# Binding a loop surface on a DUF4399 domain-containing protein

Protein loops pose an awkward chemical problem. They mix nonpolar side chains with charges and exposed backbone, and a binder must compensate for the water it displaces from any polar group. Our target, a DUF4399 domain-containing protein, presents such a surface to a helical minibinder of 93 residues. All structures and binding outcomes here are computed rather than measured.

Target sequence: MISSLGSSLRPLGLGLLSFILISCTDASEPEPTEAGASISFVHPEDGATLEGNSVVLRLEASGIEIVPEGTMEGGTGHHHFVVDADLPPAGAPIPTVEGTYIHLGQAQTEYELTGLASGEHVVIAVVGDGIHIPVDPWVVDTVRFVVP

Starting binder sequence: SNQTAGMSPRERRRLQRRYFRQFERFIRRLFRDFQRGRVTEEHQREYQRLARRFEDLVALQGSFFIVVEGIMGGAWTERNFESVMRKLRRLYG

The two are predicted to dock like this:
Amino acid sequence: MISSLGSSLRPLGLGLLSFILISCTDASEPEPTEAGASISFVHPEDGATLEGNSVVLRLEASGIEIVPEGTMEGGTGHHHFVVDADLPPAGAPIPTVEGTYIHLGQAQTEYELTGLASGEHVVIAVVGDGIHIPVDPWVVDTVRFVVP
Amino acid sequence: SNQTAGMSPRERRRLQRRYFRQFERFIRRLFRDFQRGRVTEEHQREYQRLARRFEDLVALQGSFFIVVEGIMGGAWTERNFESVMRKLRRLYG
Repeated sequence: MISSLGSSLRPLGLGLLSFILISCTDASEPEPTEAGASISFVHPEDGATLEGNSVVLRLEASGIEIVPEGTMEGGTGHHHFVVDADLPPAGAPIPTVEGTYIHLGQAQTEYELTGLASGEHVVIAVVGDGIHIPVDPWVVDTVRFVVP
Repeated sequence: SNQTAGMSPRERRRLQRRYFRQFERFIRRLFRDFQRGRVTEEHQREYQRLARRFEDLVALQGSFFIVVEGIMGGAWTERNFESVMRKLRRLYG
């Protein structure tokens, strides 16, 4: 039996911030098309101040079908959250690290994030394929909030 | 040490293609041998050797771990396996 399936989850630290800046441009928000998959945070509101140190992250998807992990069909994927961290390089699978890199492998569309430190937080939602590689073109959204 | 330090993008792509050929050969052998109940300690030694070899190509290594886990977990049909390999060939081949 192969006993070591361990992953060395090294944060890449290469400053993938440039794609986040690209996703912040909202001057043209076209209607979703088959070529234009999108996701968006429905909760929390961007810039919200929370009442405590937990939050339900809730997403809507358009132009892409949210399915359990393992499905490799085009036009499908599942949700991942990246909490206060960078996405991995293009073509790399998104890791799983409790509290930081969260994947919703059973097609869930919401997740309760708990135990947050006081201060500002940034969460990226990204759709990954059945082996956890971000779909191409990237389907992402970002939310910011504050824990008192 | 970092095997890719100082490499041009072209040199890095050549290394990645060379390593992906090794990745694919091993993974196809592992899948076949798993289906036949023939996975042994030799497979584990080769898995560990390749995982170390790939360590400085983070995307390749991460995908290697995921594919081995998928095969050994028994979750993949032959059709799904070929779909995964097609995706990985596009990325690294």

Each variant is built from the working design, meaning the best binder so far, and compared with it. Replacements are always in the binder.

## Helices 2 and 4 and their surroundings

We begin with Trp76 to Met and Lys87 to Ala. Trp76, in a binder loop, rests on target Ile131, while Lys87, on helix 4, lies against target Met72 and forms a salt bridge with target Asp129. If these replacements go ahead, the working design is predicted to remain by far the better binder. The variant has no reliable placement on the target. Losing either the broad ring or the charge pair could explain this.

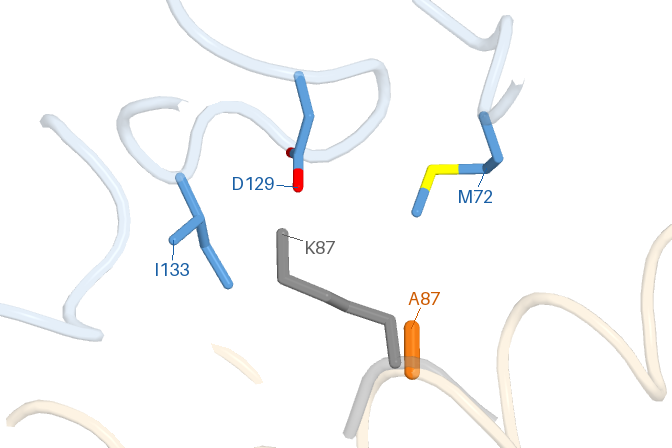
Lys87 to Ala is overlaid on the earlier pose near target Met72, Asp129 and Ile133, with the old side chain gray, the new one orange and target residues blue. The close-ups each come from a single predicted structure, whose polar contacts are dashed; the text goes by what most predictions agree on, which may be fewer bonds.

Next come Gln44 to Ile on helix 2 and Val84 to Met on helix 4. Gln44 touches target Ile2, and Val84 sits against target Met72 and Ile131. The pair is predicted to be highly detrimental to binding. No convincing complex emerges. Methionine may be too long for position 84, though its effect is not isolated.

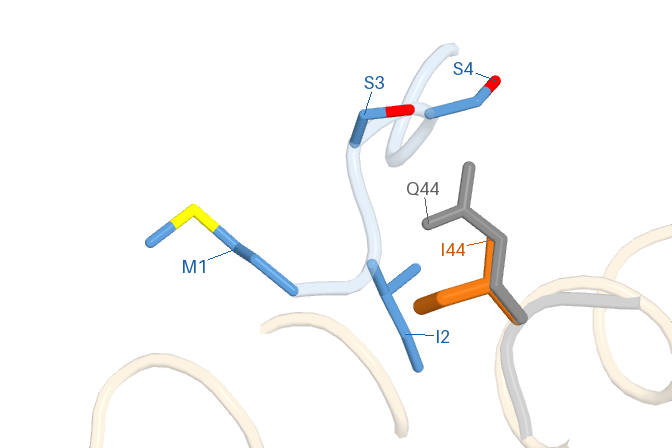
Gln44 to Ile is overlaid on the earlier pose beside target Met1, Ile2, Ser3 and Ser4.

The binder is now altered by Tyr47 to Glu and Val84 to Leu. Tyr47, on helix 2, covers target Ile2 and Ser4, while Val84 meets target Met72 and Ile131. The modelled grip is greatly loosened, and the binding position becomes uncertain. Leucine may crowd the site, or glutamate may be a poor partner for a nonpolar side chain.

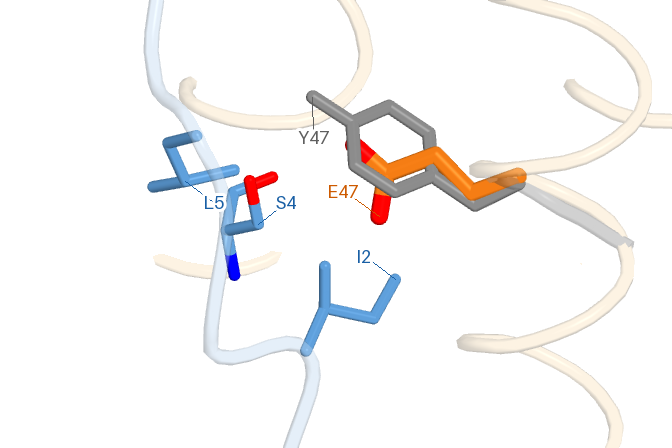
Tyr47 to Glu is overlaid on the earlier pose near target Ile2, Ser4 and Leu5.

Consider Gln44 to Phe with Tyr92 to His. Gln44 contacts target Ile2, and Tyr92, on helix 4, hydrogen-bonds to the backbone of target Gly91. If both are made, the working design is expected to stay far ahead. The new contacts cannot be assigned with confidence. The shorter histidine might miss the backbone, but the bulky phenylalanine could also be responsible.

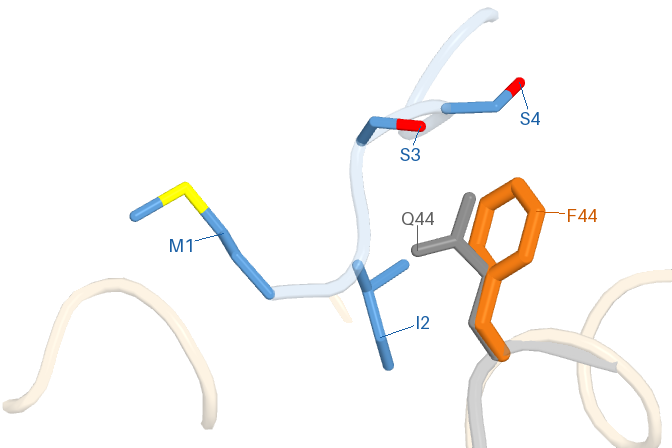
Gln44 to Phe is overlaid on the earlier pose beside target Met1 through Ser4.

Tyr47 to Trp, on its own, enlarges the ring that lies on target Ile2 and Ser4. It is predicted to be strongly detrimental to binding. No dependable pose results. Aromatic character alone seems insufficient here, so the size of tyrosine or its hydroxyl may matter.

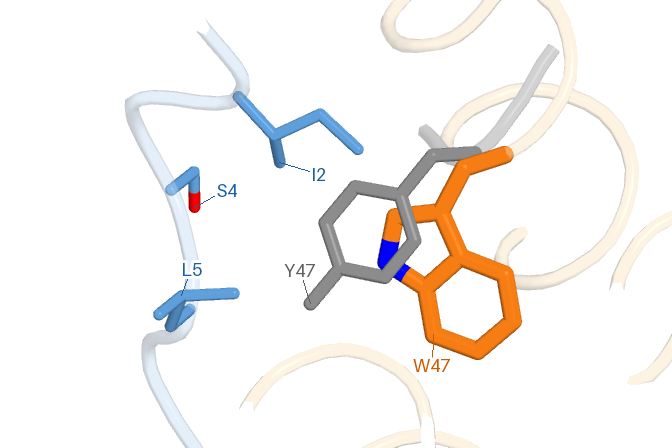
Tyr47 to Trp is overlaid on the earlier pose near target Ile2, Ser4 and Leu5.

## Helix 3 and the flanks of helix 4

Helix 3 is altered by Phe65 to Ile and Glu69 to Asp. Binder Phe65 rests on target Ser7, and binder Glu69 grazes target Leu5. The predicted grip is loosened, with no clear docking arrangement. Both new side chains have less reach, which may cost contact.

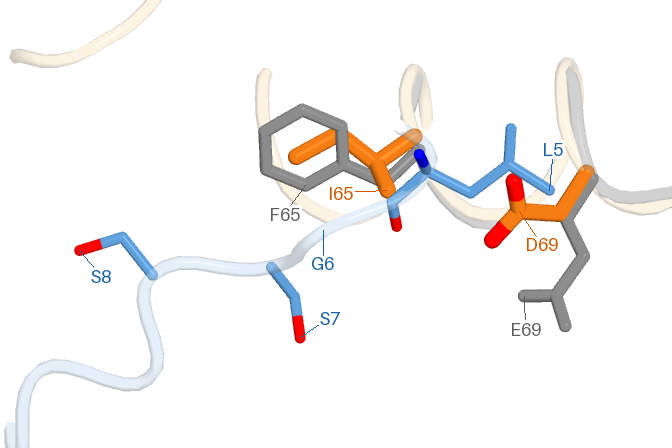
Glu69 to Asp and Phe65 to Ile are overlaid on the earlier pose along target Leu5 through Ser8.

On the same helix, take Ala59 to Tyr and Ile66 to Leu. Ala59 touches target Ala92, and Ile66 fits against target Pro93 and Ile131. If these go ahead, the working design is predicted to be much the better binder. The variant finds no settled position. Tyrosine may be too bulky, or leucine's different branching may spoil the fit.

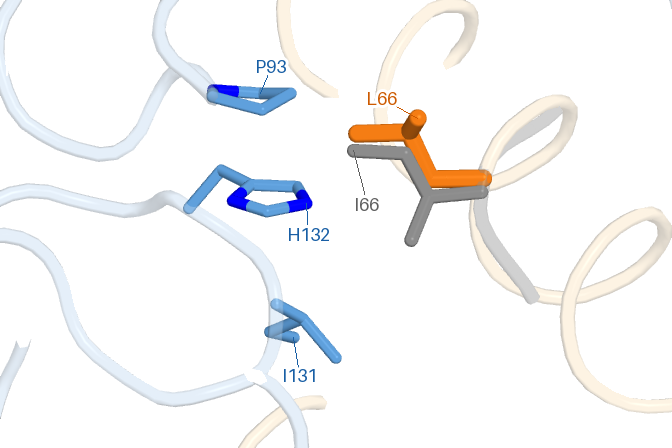
Ile66 to Leu is overlaid on the earlier pose near target Pro93, Ile131 and His132.

Arg79 to Met and Leu91 to Phe both fall on helix 4. Arg79 has no lasting target contact, and Leu91 only brushes target Gly91 and Ile133. Together they are expected to be detrimental to binding. The pose is uncertain, and such sparse contacts do not explain the loss.

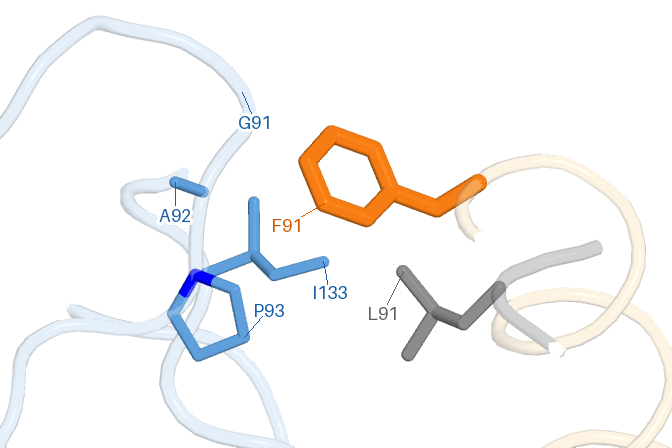
Leu91 to Phe is shown with target Gly91, Ala92, Pro93 and Ile133.

Now the binder receives Phe65 to Glu and Asn80 to Ser. Phe65 lies against target Ser7, while Asn80, on helix 4, lightly touches target Gly70 and Met72. Its computed hold weakens, and it cannot be placed reliably. Both variants at position 65 remove a ring, a possible shared cause, although each carries a second replacement.

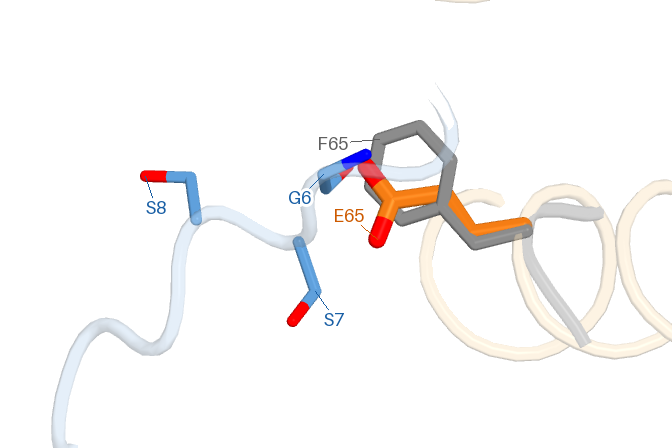
Phe65 to Glu is overlaid on the earlier pose near target Gly6, Ser7 and Ser8.

## Around target Met72

Still working from the starting sequence, we take Gln44 to Asp and Val84 to Ala. Gln44 meets target Ile2, and Val84 meets target Met72 and Ile131. If these go ahead, the working design is predicted to be outperformed, so both are carried forward.

The pose shifts, leaving Asp44 just brushing target Ser8 and Ala84 against target Met72. Binder Trp76 gains contact with target Gly70, while binder Lys87 leaves target Met72. A small residue at position 84 may let helix 4 settle more comfortably. That fits the methionine and leucine variants, but Asp44 may also contribute.

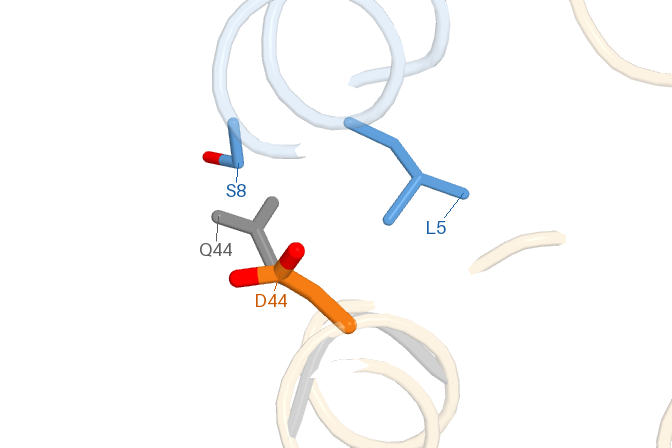
Gln44 to Asp is shown near target Leu5 and Ser8, with the old binder laid onto the new pose.

Ser83 to Leu replaces a small polar side chain on helix 4 that touches target Met72. It is predicted to be beneficial for binding and joins the working design. In a shifted pose, Leu83 reaches both target Met72 and Glu73. Binder Lys87 regains target Met72, and binder Trp76 loses target Gly70. Leucine probably offers the methionine more nonpolar surface, and it also suits a helix better than serine.

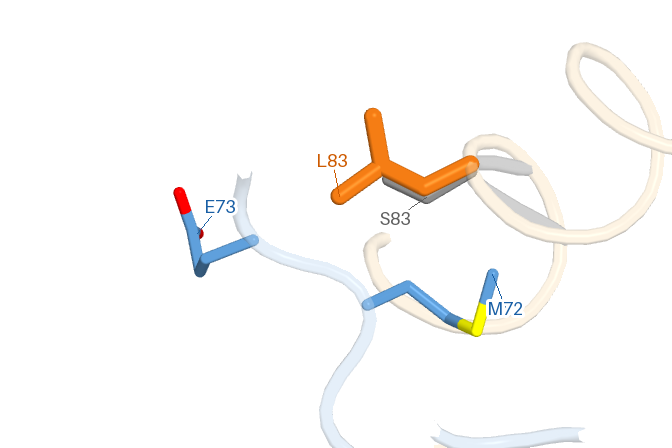
Ser83 to Leu is shown with target Met72 and Glu73, with the old binder laid onto the new pose.

The binder is next altered by Trp76 to Leu and Asn80 to Asp. Trp76 covers target Ile131, and Asn80 by now hydrogen-bonds to the backbone of target Gly70 and Met72. The modelled grip is loosened.

As the pose shifts, Leu76 touches target Gly70 instead of Ile131. Asp80 lies along target Gly70, Thr71 and Met72 but keeps only the hydrogen bond to Met72. Binder Met72 picks up target Met1, while binder Ala59 and Lys87 lose target Ala92 and Met72, respectively. The cost may come from the missing ring, or from aspartate's lack of a side-chain hydrogen-bond donor.

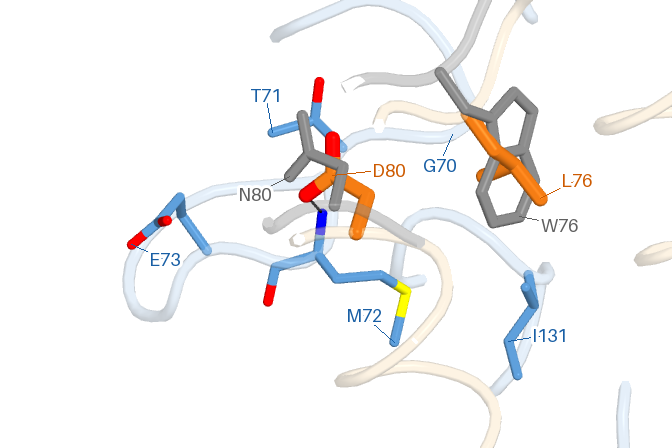
Asn80 to Asp and Trp76 to Leu are shown with target Gly70 through Glu73 and Ile131.

Another variant combines Gln16 to Asn with Lys87 to Ile. Gln16, on helix 1, makes no persistent contact. Lys87 lies against target Met72, Asp129 and Ile133 and pairs its charge with Asp129. If both are made, the working design is expected to bind far better than the variant. The binder adopts a different pose, with Ile87 touching only target Ile133 and Asn16 still unengaged. The lost salt bridge is the likely cause, consistent with the earlier alanine variant at position 87.

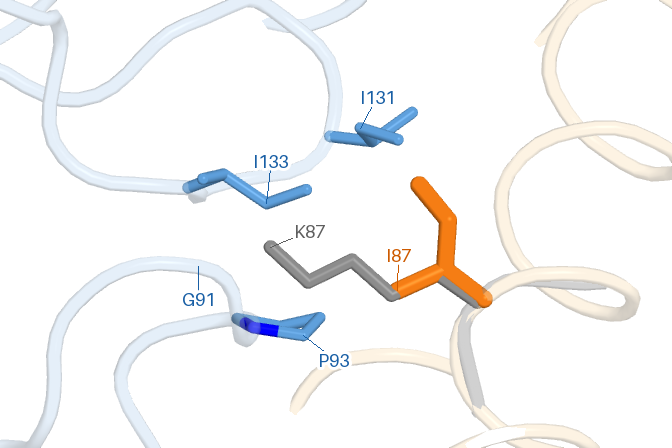
Lys87 to Ile is shown with target Gly91, Pro93, Ile131 and Ile133, with the old binder laid onto the new pose.

## Around target Ile131

Gly70 to Leu on helix 3 and Ala75 to Lys in the following loop change two binder residues that lack steady target contacts. The pair is predicted to be highly beneficial for binding, and both enter the working design.

Binder Leu70 now sits against target Glu69, Gly70 and Ile131, and binder Lys75 forms a salt bridge with target Glu69. The pose shifts, and binder Trp76 both touches target Gly70 and hydrogen-bonds to its backbone. Binder Ala59 loses target Ala92, binder Tyr92 loses its bond to target Gly91, and binder Lys87 keeps its salt bridge to target Asp129 without the close packing. The added nonpolar contact and charge pair plausibly outweigh these losses, though their shares cannot be separated.

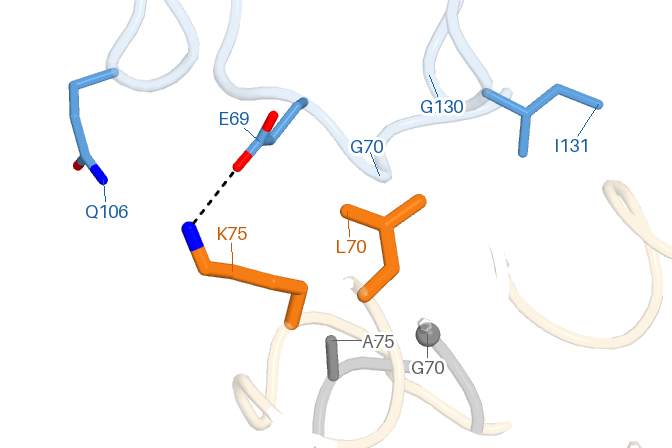
Gly70 to Leu and Ala75 to Lys are shown with target Glu69, Gly70, Gln106, Gly130 and Ile131.

The binder is then altered by Ile66 to Lys and Ala84 to Glu. Ile66 rests on target Pro93, Ile131 and His132, and Ala84 on target Met72. The predicted grip is greatly loosened, and no trustworthy pose remains. Both replacements put charges into largely nonpolar contacts, where shedding water is probably costly.

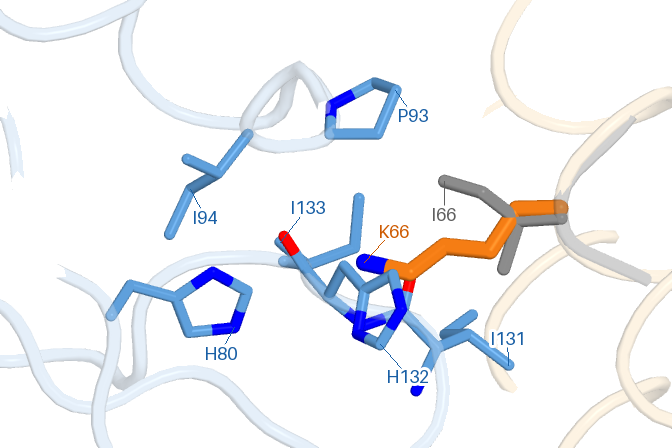
Ile66 to Lys is overlaid on the earlier pose among target residues including Pro93, Ile131 and His132.

## The interface as a whole

The best design carries Gln44 to Asp, Gly70 to Leu, Ala75 to Lys, Ser83 to Leu and Val84 to Ala. It is predicted to bind far better than the start, with a confidently modelled interface.

Final binder sequence: SNQTAGMSPRERRRLQRRYFRQFERFIRRLFRDFQRGRVTEEHDREYQRLARRFEDLVALQGSFFIVVELIMGGKWTERNFELAMRKLRRLYG

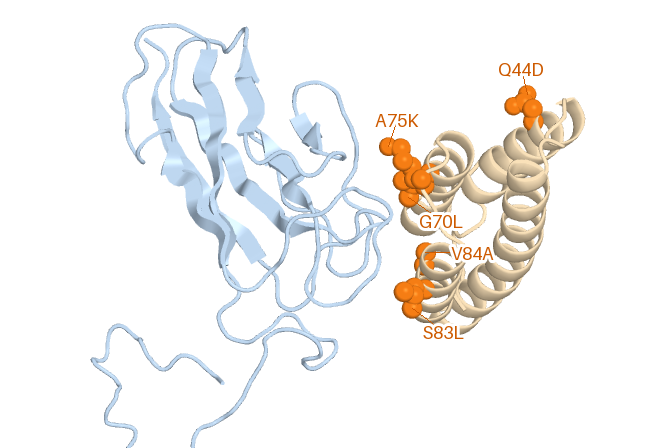
The final complex is shown with the target pale blue, the binder pale orange and side chains that differ from the start as orange spheres.

The predictions favor a nonpolar cluster around target Ile131, supplied by binder Ile66, Leu70, Trp76 and Leu88, with binder Leu91 covering target Gly91 and Ile133. Against target Met72, they favor leucine at binder position 83 and a small residue at 84. Polar partners complete the site: binder Lys75 and Lys87 pair with target Glu69 and Asp129, while binder Trp76 and Asn80 hydrogen-bond to the backbone of target Gly70 and Met72.

Most replacements come in pairs, so the warnings are tentative. The predictions argue against larger or charged residues at binder position 84, altered branching or charge at 66, and giving up Tyr47, Phe65, Trp76 or the positive charge at 87.